The target is an RNA-directed DNA polymerase from Bacillota, possibly a single domain of it.

Target sequence: MPKVQTSRKKLEQKVRAYKNWIYDNRNRPMREIIKELNVKLIGHYRYYGVTWNFRKITTFLHRVQQFLFKAMNRRGCRRAYTWNGFVEMLKYYPLAKPKTYYCLY

Starting binder sequence: SSERKEMAMAMYRSMSPEEKQLFLEIFFDLVMMMTAAQMEEGDDDDDEEFPFGFSEEQIEAAIEFLAEKYGVSESQVRLHVMMFMIMIS

This is the structural model for those sequences.
């Protein structure tokens, strides 16, 4: 069983860890970044699934997308992505979605 | 209100596994659309909770898009969008 902490404090720690990891790895090929990010996201859904309300899951996903977008725009001398260009890239390297079978109790 | 949120969650929990999965797919797409709308406005404040920000025009466009994407009626999508909006408010 997980240790007792407030779910908000644990969420904030997780969000910061994702931010730091994304920024530290921002110069890697996009396919590799998304592949590893999805492993982390699936683990997150399995652990926090129904223990969060949907508002907290929404906030988490929103923040991860913001961090990834901002990190992609800080890759060395690369030109800035528009948000539309970023969304088009995600069609080819999609982020993992929450699934009902991740949250089986 | 908390009563509306409790009702929306009860509706989700009463859904079949297939309906729950469809709701989660639509939920994810709605988060993407709201993030896109916020990023187009240039807001990059790192410490804000997810803002509630769809206009009526954006809601209707999302319903049309999602109905086509998932091959379901606009009435079904509208229910899921309303549930989403309640749950995140």
């Amino acid at each position: 069983m997980p240790k007792v902490q407030t779910s908000r404090k644990k969420l904030e720690q997780k969000v910061r860890a994702y931010k730091n990891w994304i920024y530290d790895n921002r110069n890697r090929p996009m396919r590799e970044i998304i592949k590893e990010l999805n492993v982390k996201l699936i683990g997150h859904y399995r652990y926090y699934g129904v223990t969060w309300n949907f508002r907290k899951i929404t906030t988490f996903l929103h923040r991860v997308q913001q961090f990834l977008f901002k990190a992609m725009n800080r890759r060395g001398c690369r030109r800035a992505y528009t948000w539309n260009g970023f969304v088009e890239m995600l069609k080819y390297y999609p982020l993992a979605k929450p699934k009902t079978y991740y949250c089986l109790y | 209100s908390s009563e509306r949120k409790e009702m929306a969650m009860a509706m989700y929990r009463s859904m079949s596994p297939e309906e729950k999965q469809l709701f989660l797919e639509i939920f994810f797409d709605l988060v993407m659309m709201m993030t896109a709308a916020q990023m187009e406005e240039g807001d990059d404040d790192d410490d804000e909770e997810f803002p509630f920000g769809f206009s009526e025009e954006q809601i209707e466009a999302a319903i049309e898009f999602l109905a086509e994407k998932y091959g379901v009626s606009e009435s079904q999508v509208r229910l899921h969008v309303m549930m989403f909006m309640i749950m995140i408010s």

All structures and binding changes described here are computational predictions rather than experimental observations.

## Design 1

What happens when the binder takes E25D and M39H in helix 2, plus D46E in a loop?

The modelled interaction is essentially unchanged. The altered acids lose salt bridges to target K97, K19 and K70, and H39 keeps only target F69 among methionine's partners. Binder D45 picks up target K70, which may compensate.

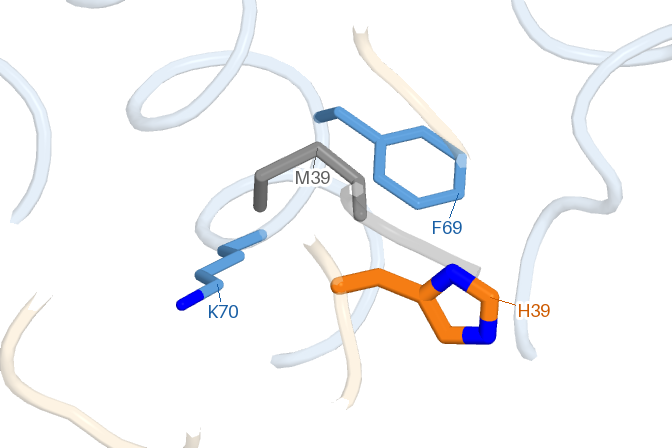
M39H beside target F69 and K70, with the old binder overlaid on the new pose, the old side chain gray, the new orange and target residues blue. These views use one predicted model apiece and draw its polar contacts as dashes; some don't hold up in repeat predictions, and the text doesn't count them.

## Design 2

How do F27R and F28W in helix 2 fare?

They score below the parent sequence. R27 hydrogen-bonds to target Y105 but gives up phenylalanine's packing against I57, T58 and P98, while W28 keeps the same partners. A charge probably suits this largely nonpolar patch poorly, although either mutation could contribute.

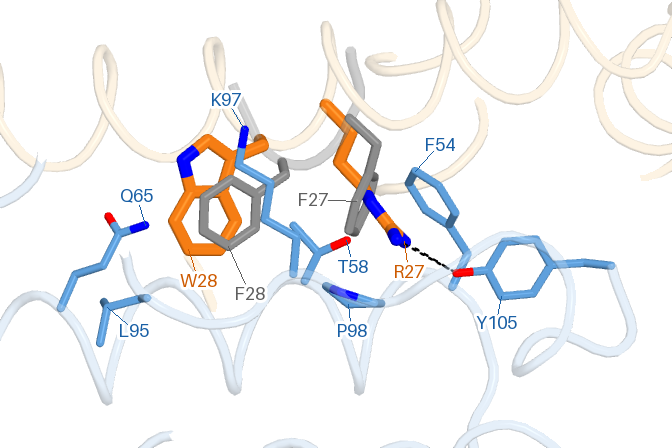
F27R and F28W among target F54, T58, L95, K97, P98 and Y105.

## Design 3

What follows from V31F in helix 2 with F84M in helix 4?

The design scores far below the parent sequence, and its placement on the target is unreliable. V31 had nestled against target T58, L61 and H62, whereas F84 only grazed T58. Crowding by the new ring is a plausible cause.

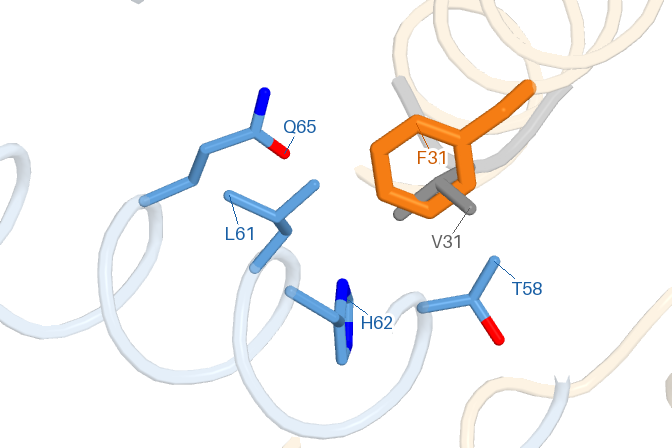
V31F with target T58, L61, H62 and Q65.

## Design 4

What do L24I, V31I and A36M do in helix 2?

They score about level with the parent sequence. I31 keeps valine's partners, suggesting room for one more carbon. I24 loses target K99 and T100, while M36 adds target F69 and F86, so the effects may cancel.

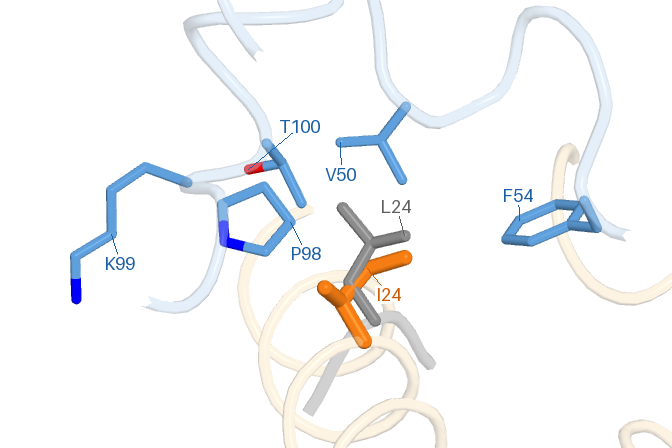
L24I near target F54, P98, K99 and T100.

## Design 5

How does A36E in helix 2 combine with M87L in helix 4?

The modelled interaction gets stronger, and this becomes the parent sequence. E36 still rests on target W83, and L87 on target F54. Binder M32 now reaches W83 too, and binder T35 meets target Q65. The fit may be snugger, but neither mutation can be credited alone.

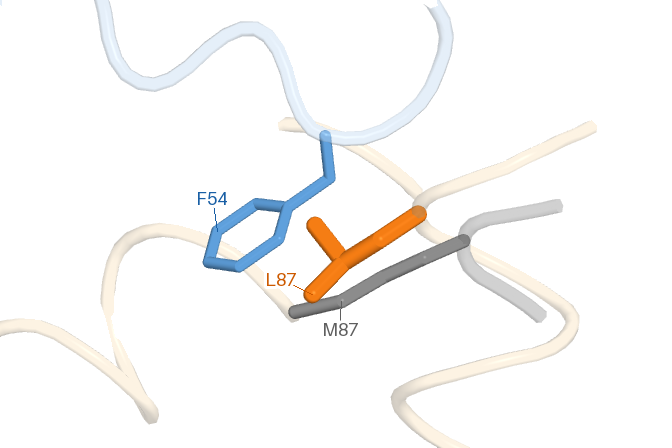
M87L beside target F54.

## Design 6

What is the effect of E25D and E36M in helix 2?

The modelled interaction holds steady. The shorter D25 loses the salt bridge to target K97, and M36 stays against target W83. Neither that bridge nor a charge at binder position 36 appears essential.

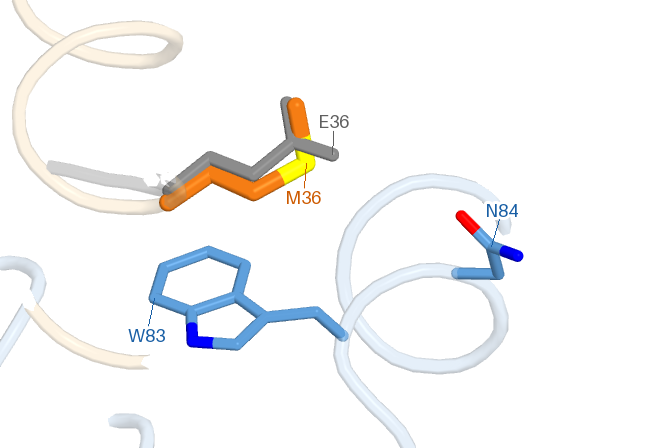
E36M near target W83 and N84.

## Design 7

What about E25W and E36W in helix 2, with the loop mutation D43E?

The modelled interaction gets weaker. W25 replaces the salt bridge to target K97 with packing, W36 remains on target W83, and E43 has no stable partner. Binder M9 and Y12 lose target W52, so the bulky rings may shift the binder.

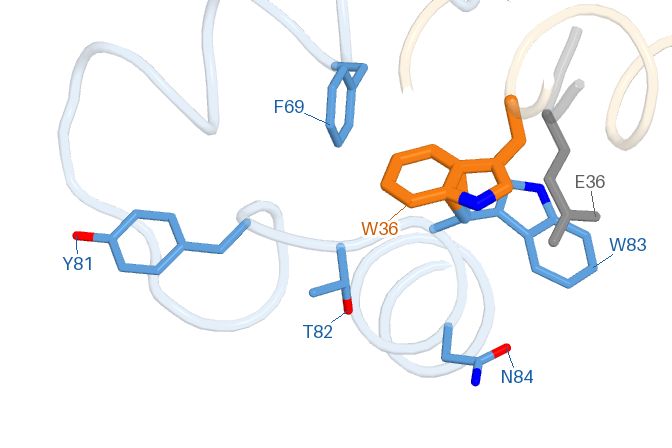
E36W among target F69, Y81, W83 and N84.

## Design 8

Where do F28Y and T35H in helix 2, plus the terminal S89Y, leave the design?

It scores far below the parent sequence. H35 loses threonine's hydrogen bond to target H62 and all its packing. Y28 loses target L95 and P98, while Y89 keeps its backbone hydrogen bond to target R55. The disruption therefore seems to lie in helix 2.

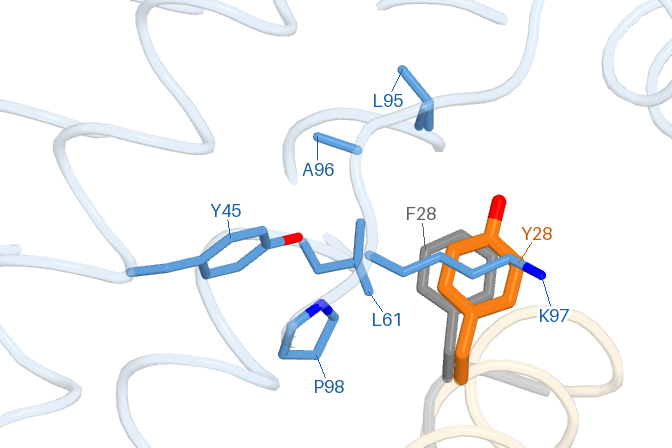
F28Y among target L61, L95, K97 and P98.

## Design 9

What comes of T35V in helix 2 with F84A and L87K in helix 4?

This design scores far below the parent sequence, with no dependable bound structure. Valine lacks threonine's hydroxyl for bonding to target H62, and lysine brings charge where leucine met target F54. Both are possible causes, as is lost support within the binder from F84A.

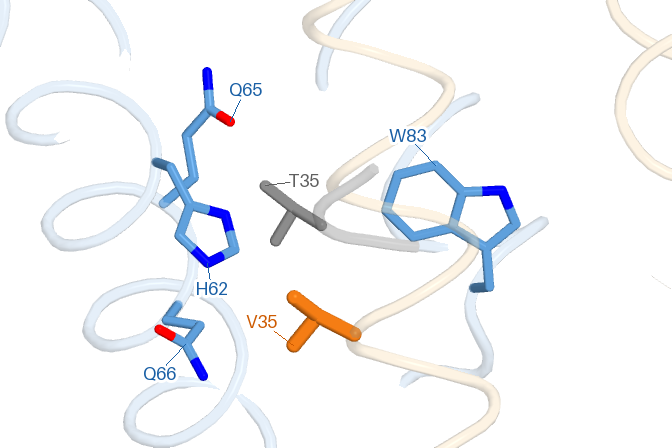
T35V with target H62, Q65, Q66 and W83.

## Design 10

How do K20Q and Q38L in helix 2 compare with the parent sequence?

They score about the same. Position 20 only brushes target T100 either way. L38 cannot make glutamine's hydrogen bond to target H62, which suggests that this bond is dispensable.

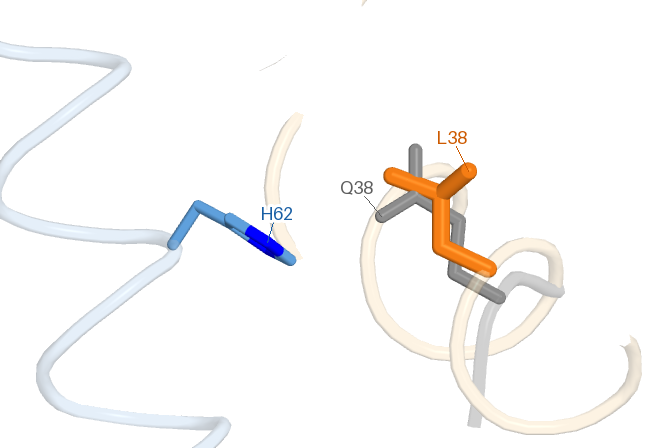
Q38L beside target H62.

## Design 11

What happens with F28W and M32L in helix 2?

The modelled interaction weakens. W28 loses target L95 and P98, and L32 trades target Q65 and L90 for V87. Both positions remain hydrophobic, so shape probably matters here, though the two effects cannot be separated.

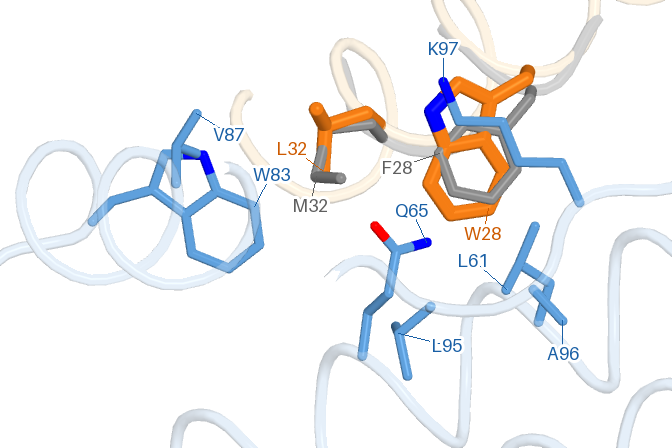
F28W and M32L among target L61, Q65, W83, V87, L95 and K97.

## Design 12

What results from Y12F in helix 1 with P17E and E25D in helix 2?

The design scores above the parent sequence and replaces it. F12 keeps tyrosine's packing against target W52 and F54. E17 hydrogen-bonds to target T100, which proline hardly reached, while D25 lets go of target K97. Binder R13 and Q21 gain hydrogen bonds to the target backbone at T51 and P98, respectively. These new bonds may explain the gain, but no mutation is tested alone.

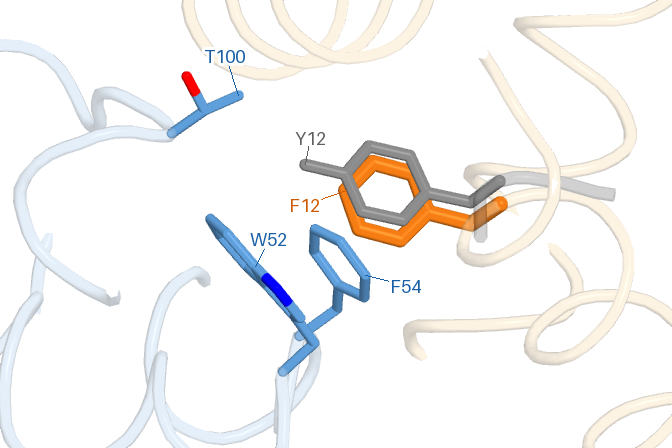
Y12F with target W52, F54 and T100.

## Design 13

How does L24I in helix 2 fare alongside L87F in helix 4?

The pair scores below the parent sequence. F87 still meets target F54, but I24 loses target F54, K99 and T100. Isoleucine's earlier branching may fit less well here, yet design 4 tolerates it, so the surrounding sequence or L87F may matter.

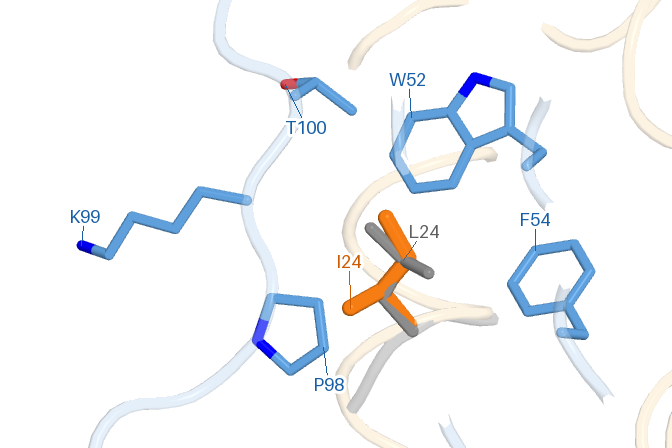
L24I among target W52, F54, P98, K99 and T100.

## Design 14

What do F12M, E36R and L87E do, in helices 1, 2 and 4 respectively?

The modelled interaction gets much weaker. All three keep their partners, and R36 adds a hydrogen bond to target N84, so their own contacts do not explain the drop. Placing glutamate against target F54 may be costly, and elsewhere binder M9 and L24 lose target F54 and W52, respectively.

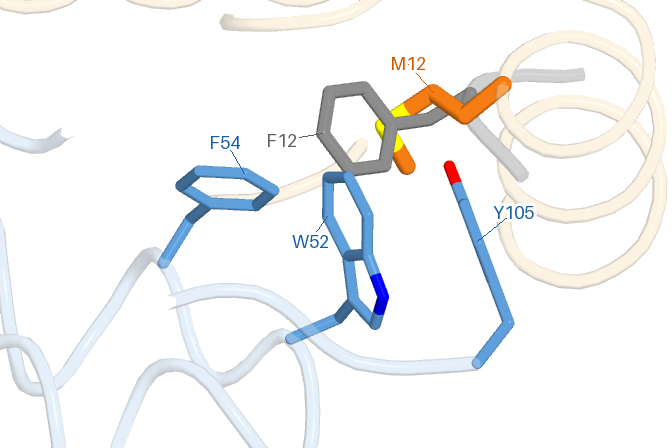
F12M near target W52, F54 and Y105.

## Design 15

What if L24I is paired with M32S in helix 2?

The design scores far below the parent sequence. I24 again loses target F54, K99 and T100. S32 hydrogen-bonds to target Q65 but gives up methionine's reach to W83 and L90. A small polar residue probably cannot replace that packing, although L24I may share the blame.

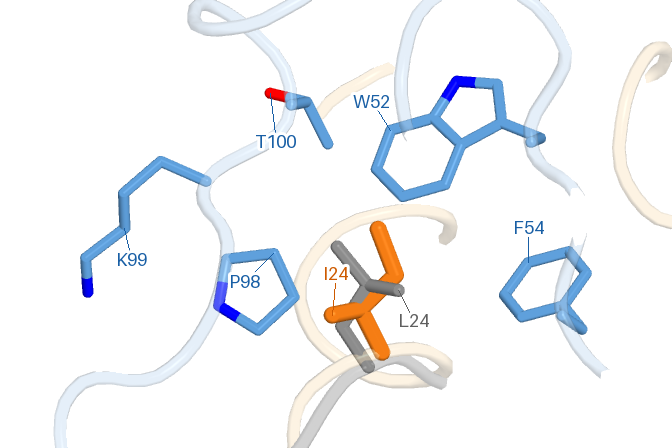
L24I with target W52, F54, P98, K99 and T100.

## Design 16

What is the result of E36M in helix 2 with the terminal S89Q?

The modelled interaction stays about the same. M36 lies against target W83 as glutamate does, and position 89 only skims target R55 before and after.

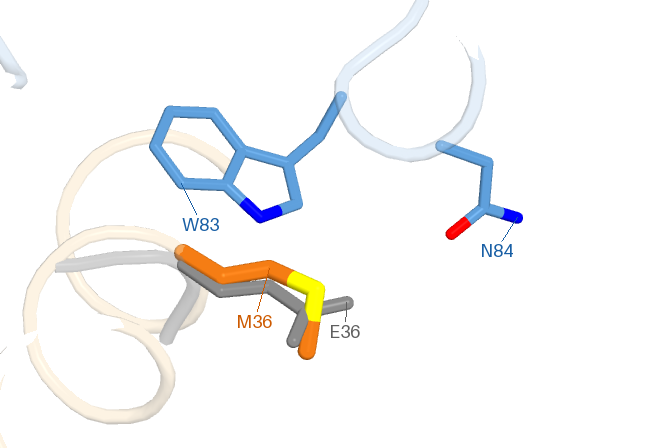
E36M beside target W83 and N84.

## What the target favors

Design 12 is the best overall and scores far above the start, carrying Y12F, P17E, E25D, A36E and M87L.

Final binder sequence: SSERKEMAMAMFRSMSEEEKQLFLDIFFDLVMMMTEAQMEEGDDDDDEEFPFGFSEEQIEAAIEFLAEKYGVSESQVRLHVMMFMILIS

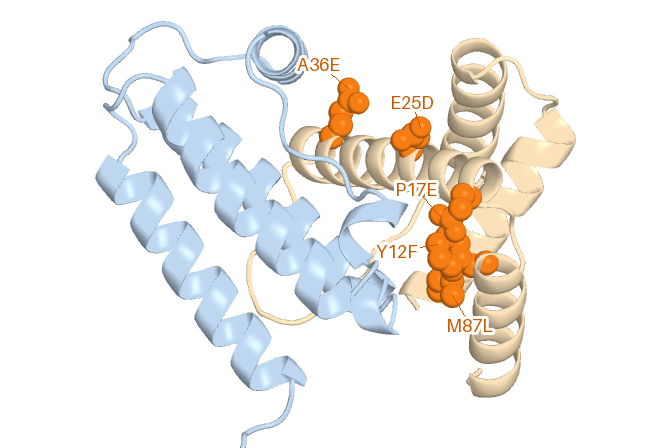
The final complex, with the target pale blue, the binder pale orange and side chains that differ from the start as orange spheres.

The predictions favor a closely fitted hydrophobic face on binder helix 2. L24, F27 and F28 cover the target surface around F54, L61 and P98. Position 31 suits a compact valine or isoleucine, and the flexible M32 and M39 reach target W83. From the other helices, binder M9 and F12 cover target W52 and F54, and binder L87 and I88 join them on F54.

Around this face, the favored design has hydrogen bonds from binder T35 to target H62, from binder E17 to target T100, and from binder R13 and Q21 to the target backbone. Binder positions 20, 25, 36 and 38 appear more forgiving.

Because the mutations come in groups, what to avoid is an inference. The predictions disfavor designs with charge at binder position 27 or 87, larger rings at 28, a ring at 31, replacements for M32 or T35, or tryptophans at both 25 and 36.